The target is ribose 5-phosphate isomerase B.

Target sequence: MRIVIGSDHAGFPLKATIVEHIRSLGHEVHDAGSYDPNPVDFPDIAKTVTSAINEGKAARGVMVCGTGVGASIAANKVKGIRAAVCHDVHSAHQSVEHDDVNVMCIGAQIVGAWLAKDLVTAYLKAEFSTDEDFRRRVRKLAEMDEARR

Starting minibinder sequence: SRAHRRLLRRLIREGVAELRAAGGTPELIKELIDAYRDAAEWLGAEILRAQAKKILKSLVRRARQ

Modelled complex:
């Protein structure tokens, strides 16, 4: 798969480890910044990550910030994006299988490198269910997107 | 697209010139070119321009250290 990853300054130190791990799983990955430890605003990073997905250039995104919470909020303001904070392997897997999450957000102040790799593995291996119940619910999320404005 | 490739070539030309002027080494210039080409495969023109500025700013900081 083609994966886009972004971070703010809090996530920057962990991002390189995650990029290497994504490649080791056989995926293509683009690092959408930030590119140094200087402070940046996570909504700007979310805009770049979500644009790559909505333009069909990336299948899924990963965002790494302090907690991942603000990244999730920012990404979810963009139509077509389903973002979730995942800090356990079960929710990382289920986020895709049940909710067709296309941006996983993690906090570098919450998880270490070992758990971050496990989260990414579960997230990227998971596939959206063919069960109509989950598909119907995700279509309702898309309807909520279209109703905005 | 042709317009997207023309934009990329312009960004590389301008970015290389600025990085050299800031004292960028051949290694940093290669990093800039590789990063711009990579970004162009993933980002549309408007976002690519903004991203190129961020990449260049970071590399210029490294050149001055």
């Amino acid at each position: 798969m083609r994966i886009v990853i972004g971070s703010d300054h809090a996530g920057f130190p962990l991002k390189a480890t995650i990029v290497e791990h994504i490649r080791s799983l056989g995926h293509e990955v683009h690092d959408a910044g930030s590119y140094d430890p200087n402070p940046v605003d996570f909504p700007d990073i979310a805009k770049t990550v979500t644009s790559a997905i909505n333009e069909g250039k990336a299948a899924r995104g990963v965002m790494v910030c302090g907690t991942g919470v603000g990244a999730s909020i920012a990404a979810n303001k963009v139509k077509g994006i389903r973002a979730a904070v995942c800090h356990d392997v079960h929710s990382a897997h289920q986020s895709v299988e049940h909710d067709d999450v296309n941006v996983m957000c993690i906090g570098a102040q919450i998880v270490g490198a070992w758990l971050a790799k496990d989260l990414v593995t579960a997230y990227l291996k998971a596939e959206f269910s063919t069960d109509e119940d989950f598909r119907r619910r995700v279509r309702k999320l898309a309807e909520m997107d279209e109703a905005r404005r | 697209s042709r317009a997207h490739r023309r934009l990329l070539r312009r960004l590389i030309r301008e970015g290389v010139a600025e990085l050299r002027a800031a004292g960028g080494t051949p290694e940093l210039i290669k990093e800039l070119i590789d990063a711009y080409r990579d970004a162009a495969e993933w980002l549309g023109a408007e976002i690519l321009r903004a991203q190129a500025k961020k990449i260049l700013k970071s590399l210029v900081r490294r050149a001055r250290q």

All structures and outcomes here are computed predictions that have not been tested by experiment.

## Design 1: W42->Q/S58->K

The starting binder receives W42->Q/S58->K, and predicted binding is greatly reduced. In the start, W42 on binder helix 2 lies against target R2, I3, E28, V29, H30, K57 and A58, while S58 on helix 3 hydrogen-bonds to target D36. The variant has no reliable pose. Glutamine probably cannot cover the surface that tryptophan does, but the pair does not separate the two effects. The start remains the current lead.

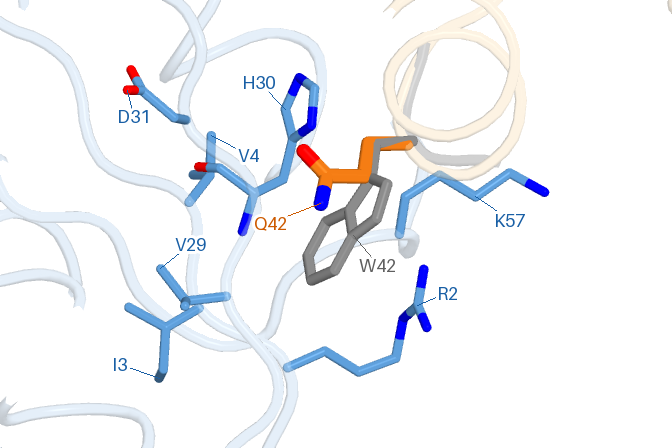
W42->Q overlaid on the earlier pose near target R2, V29 and H30, with the old side chain gray, the new one orange and target residues blue. Dashes in these pictures mark polar contacts in a single prediction; the discussion ignores those that don't recur across predictions.

## Design 2: I55->W

With I55->W, predicted binding falls sharply. I55, on binder helix 3, rests against Y35 in a target loop, whereas the tryptophan variant cannot be placed with confidence. Both side chains are hydrophobic, so the likely difficulty is the size and shape of the indole ring.

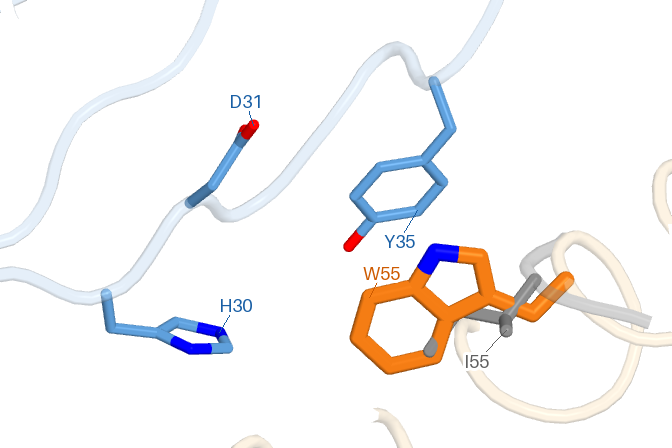
I55->W beside target H30, D31 and Y35.

## Design 3: I47->E

The mutation I47->E strongly reduces predicted binding. I47, on binder helix 3, contacts T48 in a target helix, and with glutamate no dependable complex emerges. A plausible reason is that a carboxylate is costly to strip of water when it is pressed against an uncharged side chain.

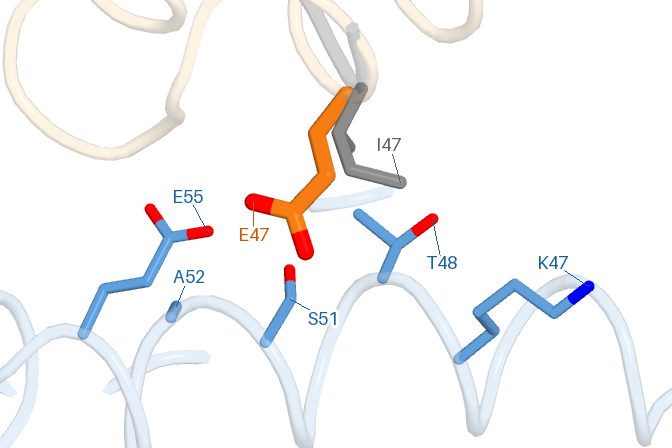
I47->E overlaid on the earlier pose, near target K47, T48 and S51.

## Design 4: W42->F/Q51->D

Combining W42->F/Q51->D leaves predicted binding far weaker. In the current lead, Q51 on helix 3 lies against target Y35 and hydrogen-bonds to both Y35 and the backbone of target A32. The variant's placement is uncertain. Aspartate lacks glutamine's hydrogen-bond donor, and phenylalanine offers the target strands less surface than tryptophan, so either change could be responsible.

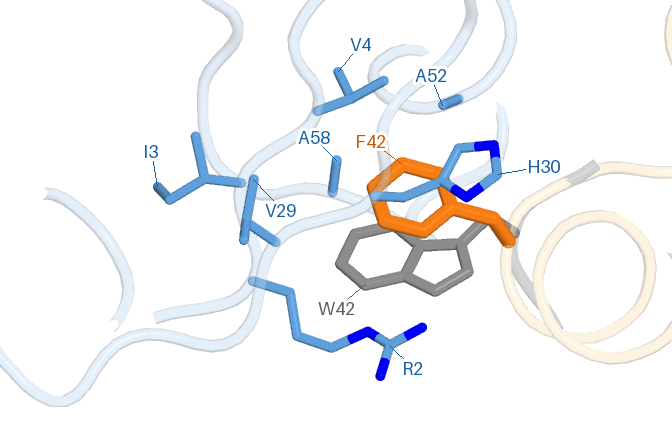
W42->F overlaid on the earlier pose, near target R2, I3, H30 and A58.

## Design 5: P26->D

After P26->D, predicted binding is essentially unchanged. Position 26 is on binder helix 2, and neither proline nor aspartate makes a lasting contact with the target, which probably explains the indifference. The mutation is not carried forward.

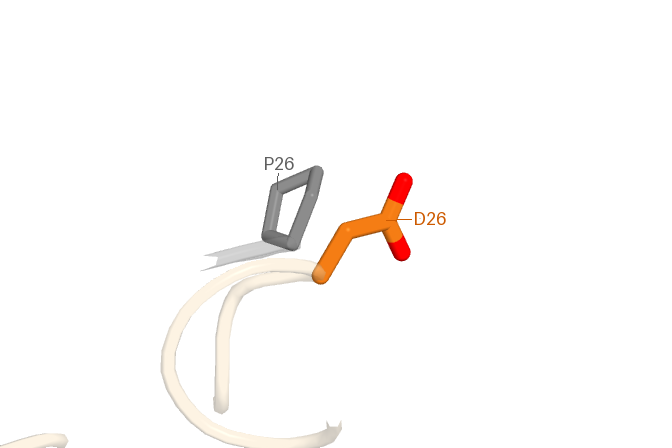
P26->D, with no target residue near enough to be drawn.

## Design 6: Q51->F

Q51->F on its own causes a large reduction in predicted binding. Phenylalanine cannot make glutamine's hydrogen bonds to target Y35 and the A32 backbone, and the binder no longer settles into a clear pose. A nearby tyrosine may seem to invite ring stacking, but this position appears to depend on polar contacts.

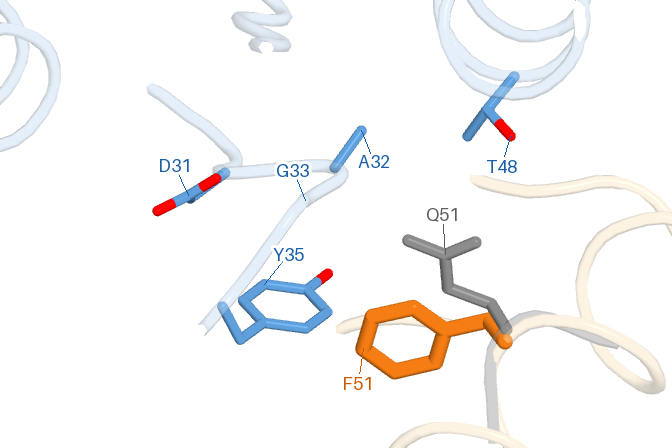
Q51->F among target A32, G33, Y35 and T48.

## Design 7: K54->L

With K54->L, predicted binding is improved. K54, on binder helix 3, only grazes target Y35 and D44, whereas leucine sits against Y35. Binder Q51 adjusts too: it stops packing against target Y35, keeps its hydrogen bonds, and gains packing against target A32 and a hydrogen bond to target T48. A compact nonpolar side chain seems to suit the tyrosine ring better here than a flexible, charged one. This design becomes the current lead.

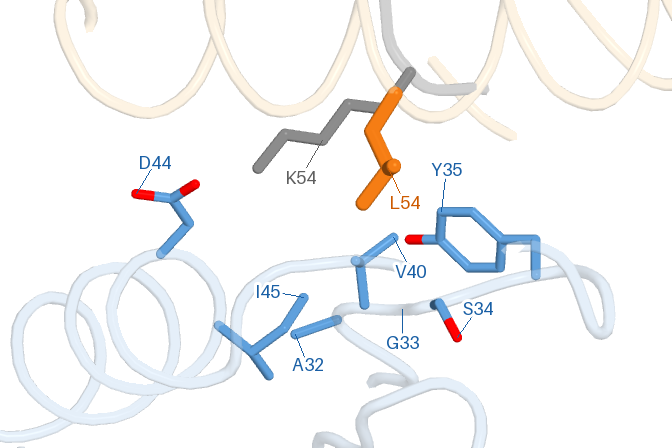
K54->L near target Y35, V40 and D44.

## Design 8: W42->Q/R61->N

Adding W42->Q/R61->N to the current lead reduces predicted binding severely. Along with the tryptophan, this removes R61 on binder helix 3, which forms a salt bridge with target D36 and lies against target N38. No trustworthy pose remains. Asparagine cannot supply the positive charge, though the cost of that cannot be separated from the loss of W42.

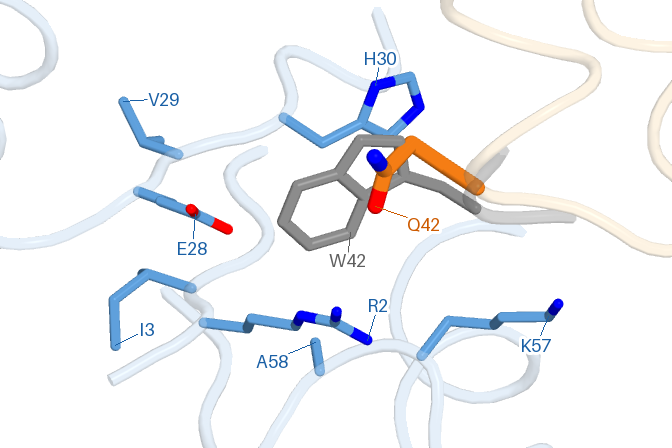
W42->Q near target R2, E28, H30 and A58.

## Design 9: L54->Y

L54->Y reduces predicted binding. Leucine rests on target Y35, while tyrosine instead reaches target V40 and D44 and hydrogen-bonds to D44. The new contacts apparently do not repay the loss at Y35, perhaps because a surface hydrogen bond has to compete with water. The current lead keeps L54.

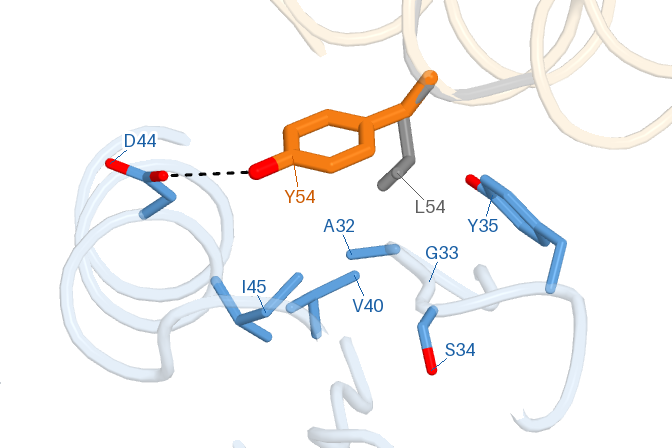
L54->Y with target Y35, V40, D44 and I45.

## Design 10: Q51->N/I55->K

The pair Q51->N/I55->K improves predicted binding. Asparagine retains the hydrogen bonds to target Y35 and the A32 backbone, while giving up glutamine's packing against A32 and its bond to target T48. Lysine lies against Y35 as isoleucine did, and binder S58 gains a hydrogen bond to the Y35 backbone.

The shorter amide may let the helix sit more comfortably on the loop, and lysine may offer its hydrocarbon stem to the ring while its charge stays in water. Neither mutation can be credited alone, and both enter the current lead.

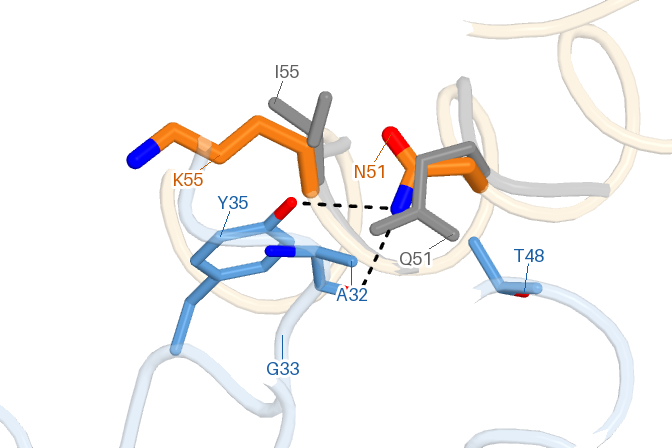
Q51->N/I55->K beside target A32, G33, Y35 and T48.

## Design 11: N51->Y/K55->F

When the same positions change by N51->Y/K55->F, predicted binding drops steeply. Both new rings contact target Y35, but the hydrogen bonds from binder position 51 to Y35 and the target A32 backbone disappear. Their loss is a likely cause, although the ring at position 55 may also contribute.

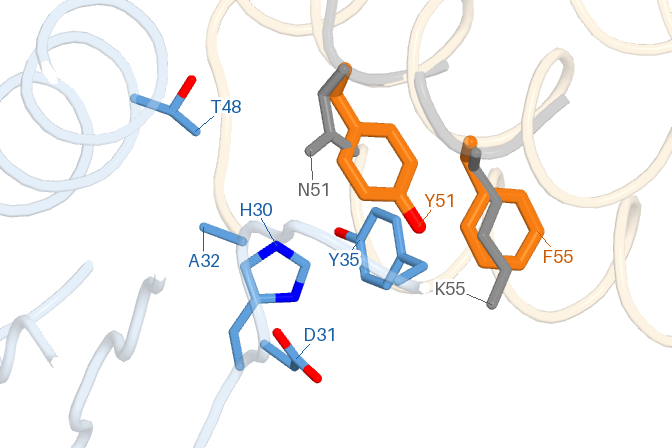
N51->Y/K55->F near target H30, A32 and Y35.

## Design 12: N51->F

The single mutation N51->F greatly reduces predicted binding. Phenylalanine touches target Y35 but makes none of asparagine's hydrogen bonds. Because binder K55 stays in place, the loss traces to position 51. As in design 6, a ring seems a poor substitute for an amide that bonds to the target loop.

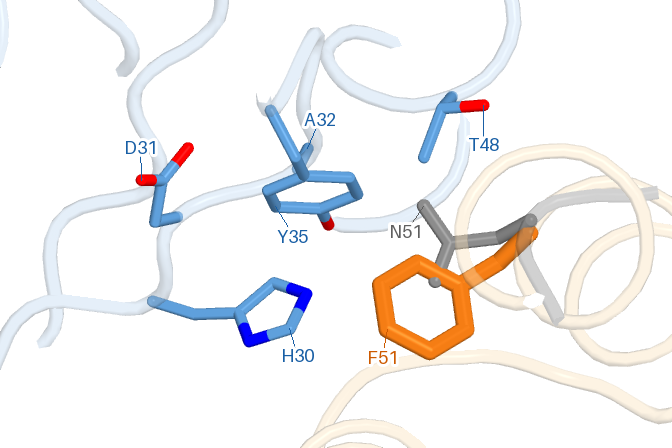
N51->F beside target A32, Y35 and T48.

## Design 13: I47->A

Following I47->A, predicted binding is improved. Alanine still contacts target T48, and binder S58 loses its hydrogen bond to the target Y35 backbone, so the contacts do not explain the gain. Taken with design 3, the result suggests that a small, uncharged side chain suits this spot. A47 joins the current lead.

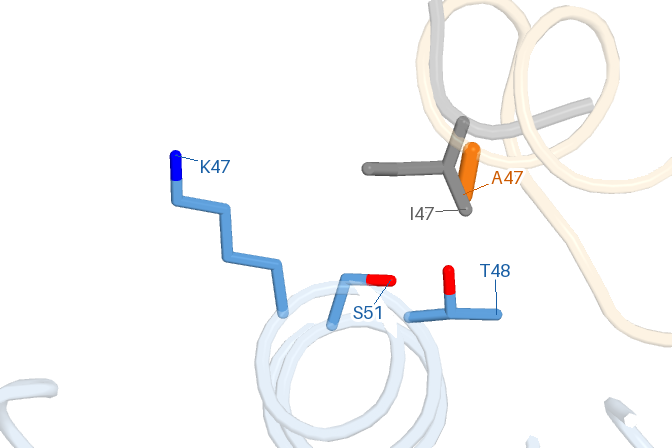
I47->A facing target K47, T48 and S51.

## Design 14: L43->T

L43->T brings a large reduction in predicted binding. L43, in the loop between binder helices 2 and 3, leans on target T48. Threonine only brushes target T48 and E55, and a new contact between binder L54 and target S34 does not compensate. The shorter, more polar side chain probably leaves this space poorly filled.

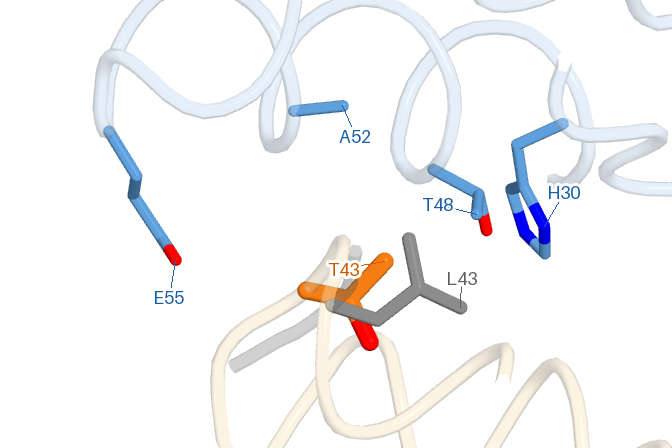
L43->T near target H30, T48, A52 and E55.

## Design 15: W42->M

With W42->M, predicted binding is much reduced. Methionine keeps contact with target H30 and A58 but loses the target strand residues R2, I3, E28 and V29. The hydrogen bond from binder D38 to target H30 also goes. This design isolates position 42 and suggests that hydrophobicity alone is not enough: the site seems to need the broad, rigid face of tryptophan.

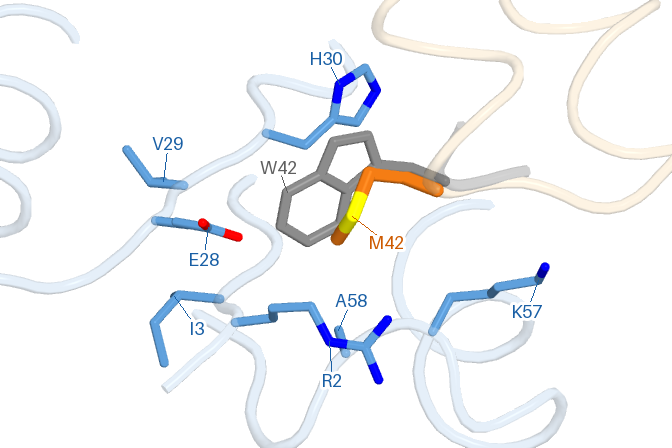
W42->M among target R2, I3, E28, V29, H30 and A58.

## Design 16: D38->L/G44->K

The combination D38->L/G44->K reduces predicted binding. On binder helix 2, leucine replaces a hydrogen bond to target H30 with packing. In the binder loop, lysine trades glycine's backbone hydrogen bond to target E55 for packing and a salt bridge with that residue. Binder A47 loses contact with target T48, while binder L54 gains target S34. The lost hydrogen bonds or a shift in the loop may outweigh the salt bridge, but neither mutation is tested alone.

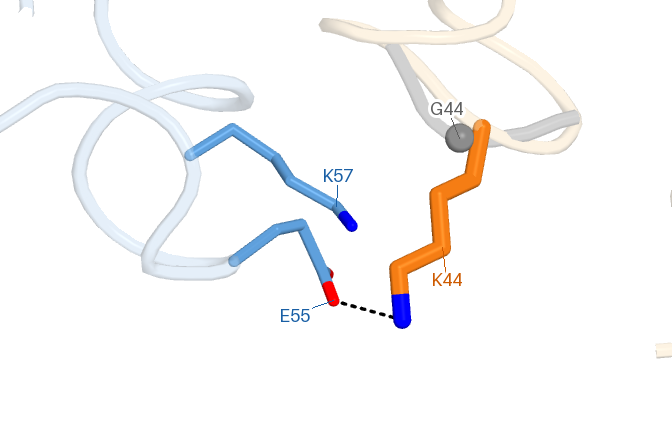
G44->K beside target E55 and K57.

## Design 17: L43->F

L43->F leaves predicted binding about the same. Phenylalanine keeps leucine's contact with target T48 and also reaches target H30, A32 and A52. The position appears to accept either large hydrophobic residue, and the contacts do not show why the wider reach brings no gain. The current lead retains L43.

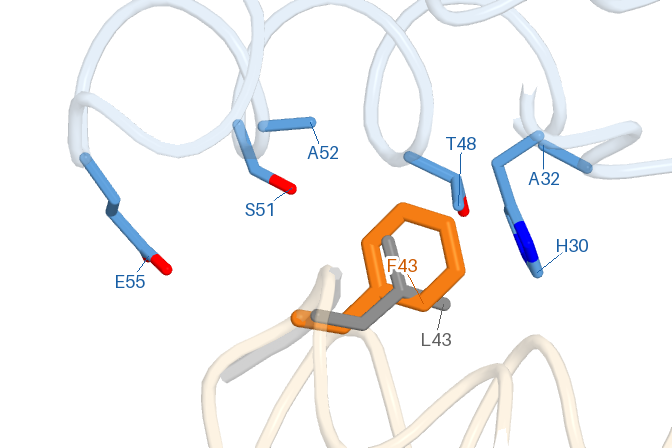
L43->F among target H30, A32, T48 and A52.

## Design 18: W42->S/N51->G

With W42->S/N51->G, predicted binding is heavily reduced. Serine touches and hydrogen-bonds to target H30 but leaves the rest of the tryptophan site uncovered. Glycine loses asparagine's hydrogen bonds and scarcely reaches target Y35 and T48. New contacts from binder L43 to target H30 and from binder L54 to target S34 do not make up the difference. Both mutations probably contribute, in unknown shares.

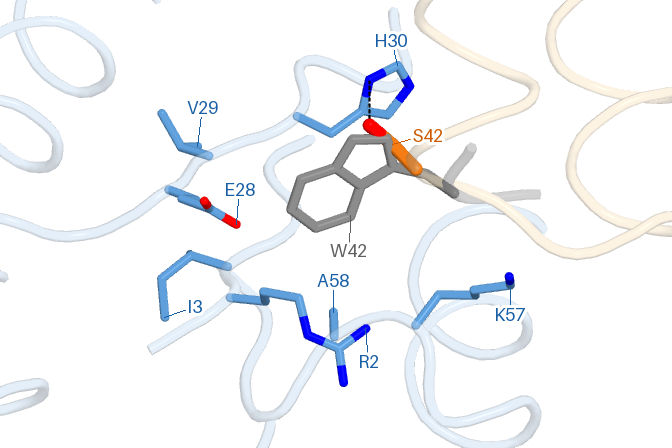
W42->S near target R2, E28, V29 and H30.

## The final design

The best design overall is design 13, which carries I47->A/Q51->N/K54->L/I55->K. Its predicted binding is greatly improved over the start, and its interface is modelled with confidence.

Final sequence: SRAHRRLLRRLIREGVAELRAAGGTPELIKELIDAYRDAAEWLGAEALRANAKLKLKSLVRRARQ

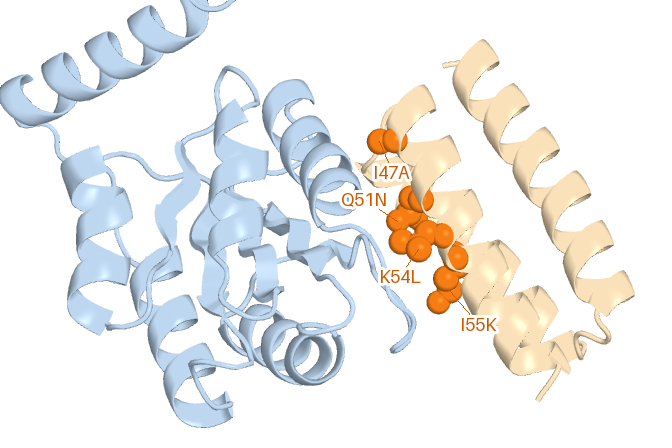
The whole final complex, with the target pale blue, the binder pale orange and the side chains that differ from the start shown as orange spheres.

## What this target wants from a binder

Against the target's strands, the predictions favor tryptophan at binder position 42, spanning target R2, I3 and E28 to H30 as well as nearby A58. Every design that replaces it fares far worse, although only methionine is tested alone.

At the target loop around Y35, they favor an amide at binder position 51 that hydrogen-bonds to Y35 and the target A32 backbone, with leucine at 54 resting on the tyrosine. Position 55 accepts isoleucine or lysine, and the preferred pairing is N51 with K55.

At target T48, they favor a large hydrophobic side chain, leucine or phenylalanine, at binder position 43 and a small alanine at 47.

The final design also keeps polar links from binder D38 to target H30, from the binder G44 backbone to target E55, and from binder S58 and R61 to target D36. These positions change only in paired mutations, so their individual value is uncertain.

The predictions argue against smaller residues at binder position 42, threonine at 43, glutamate at 47, and aromatic rings at 51, 54 or 55. They favor a side chain whose size and polarity match its own patch of the target over one that simply touches more of it.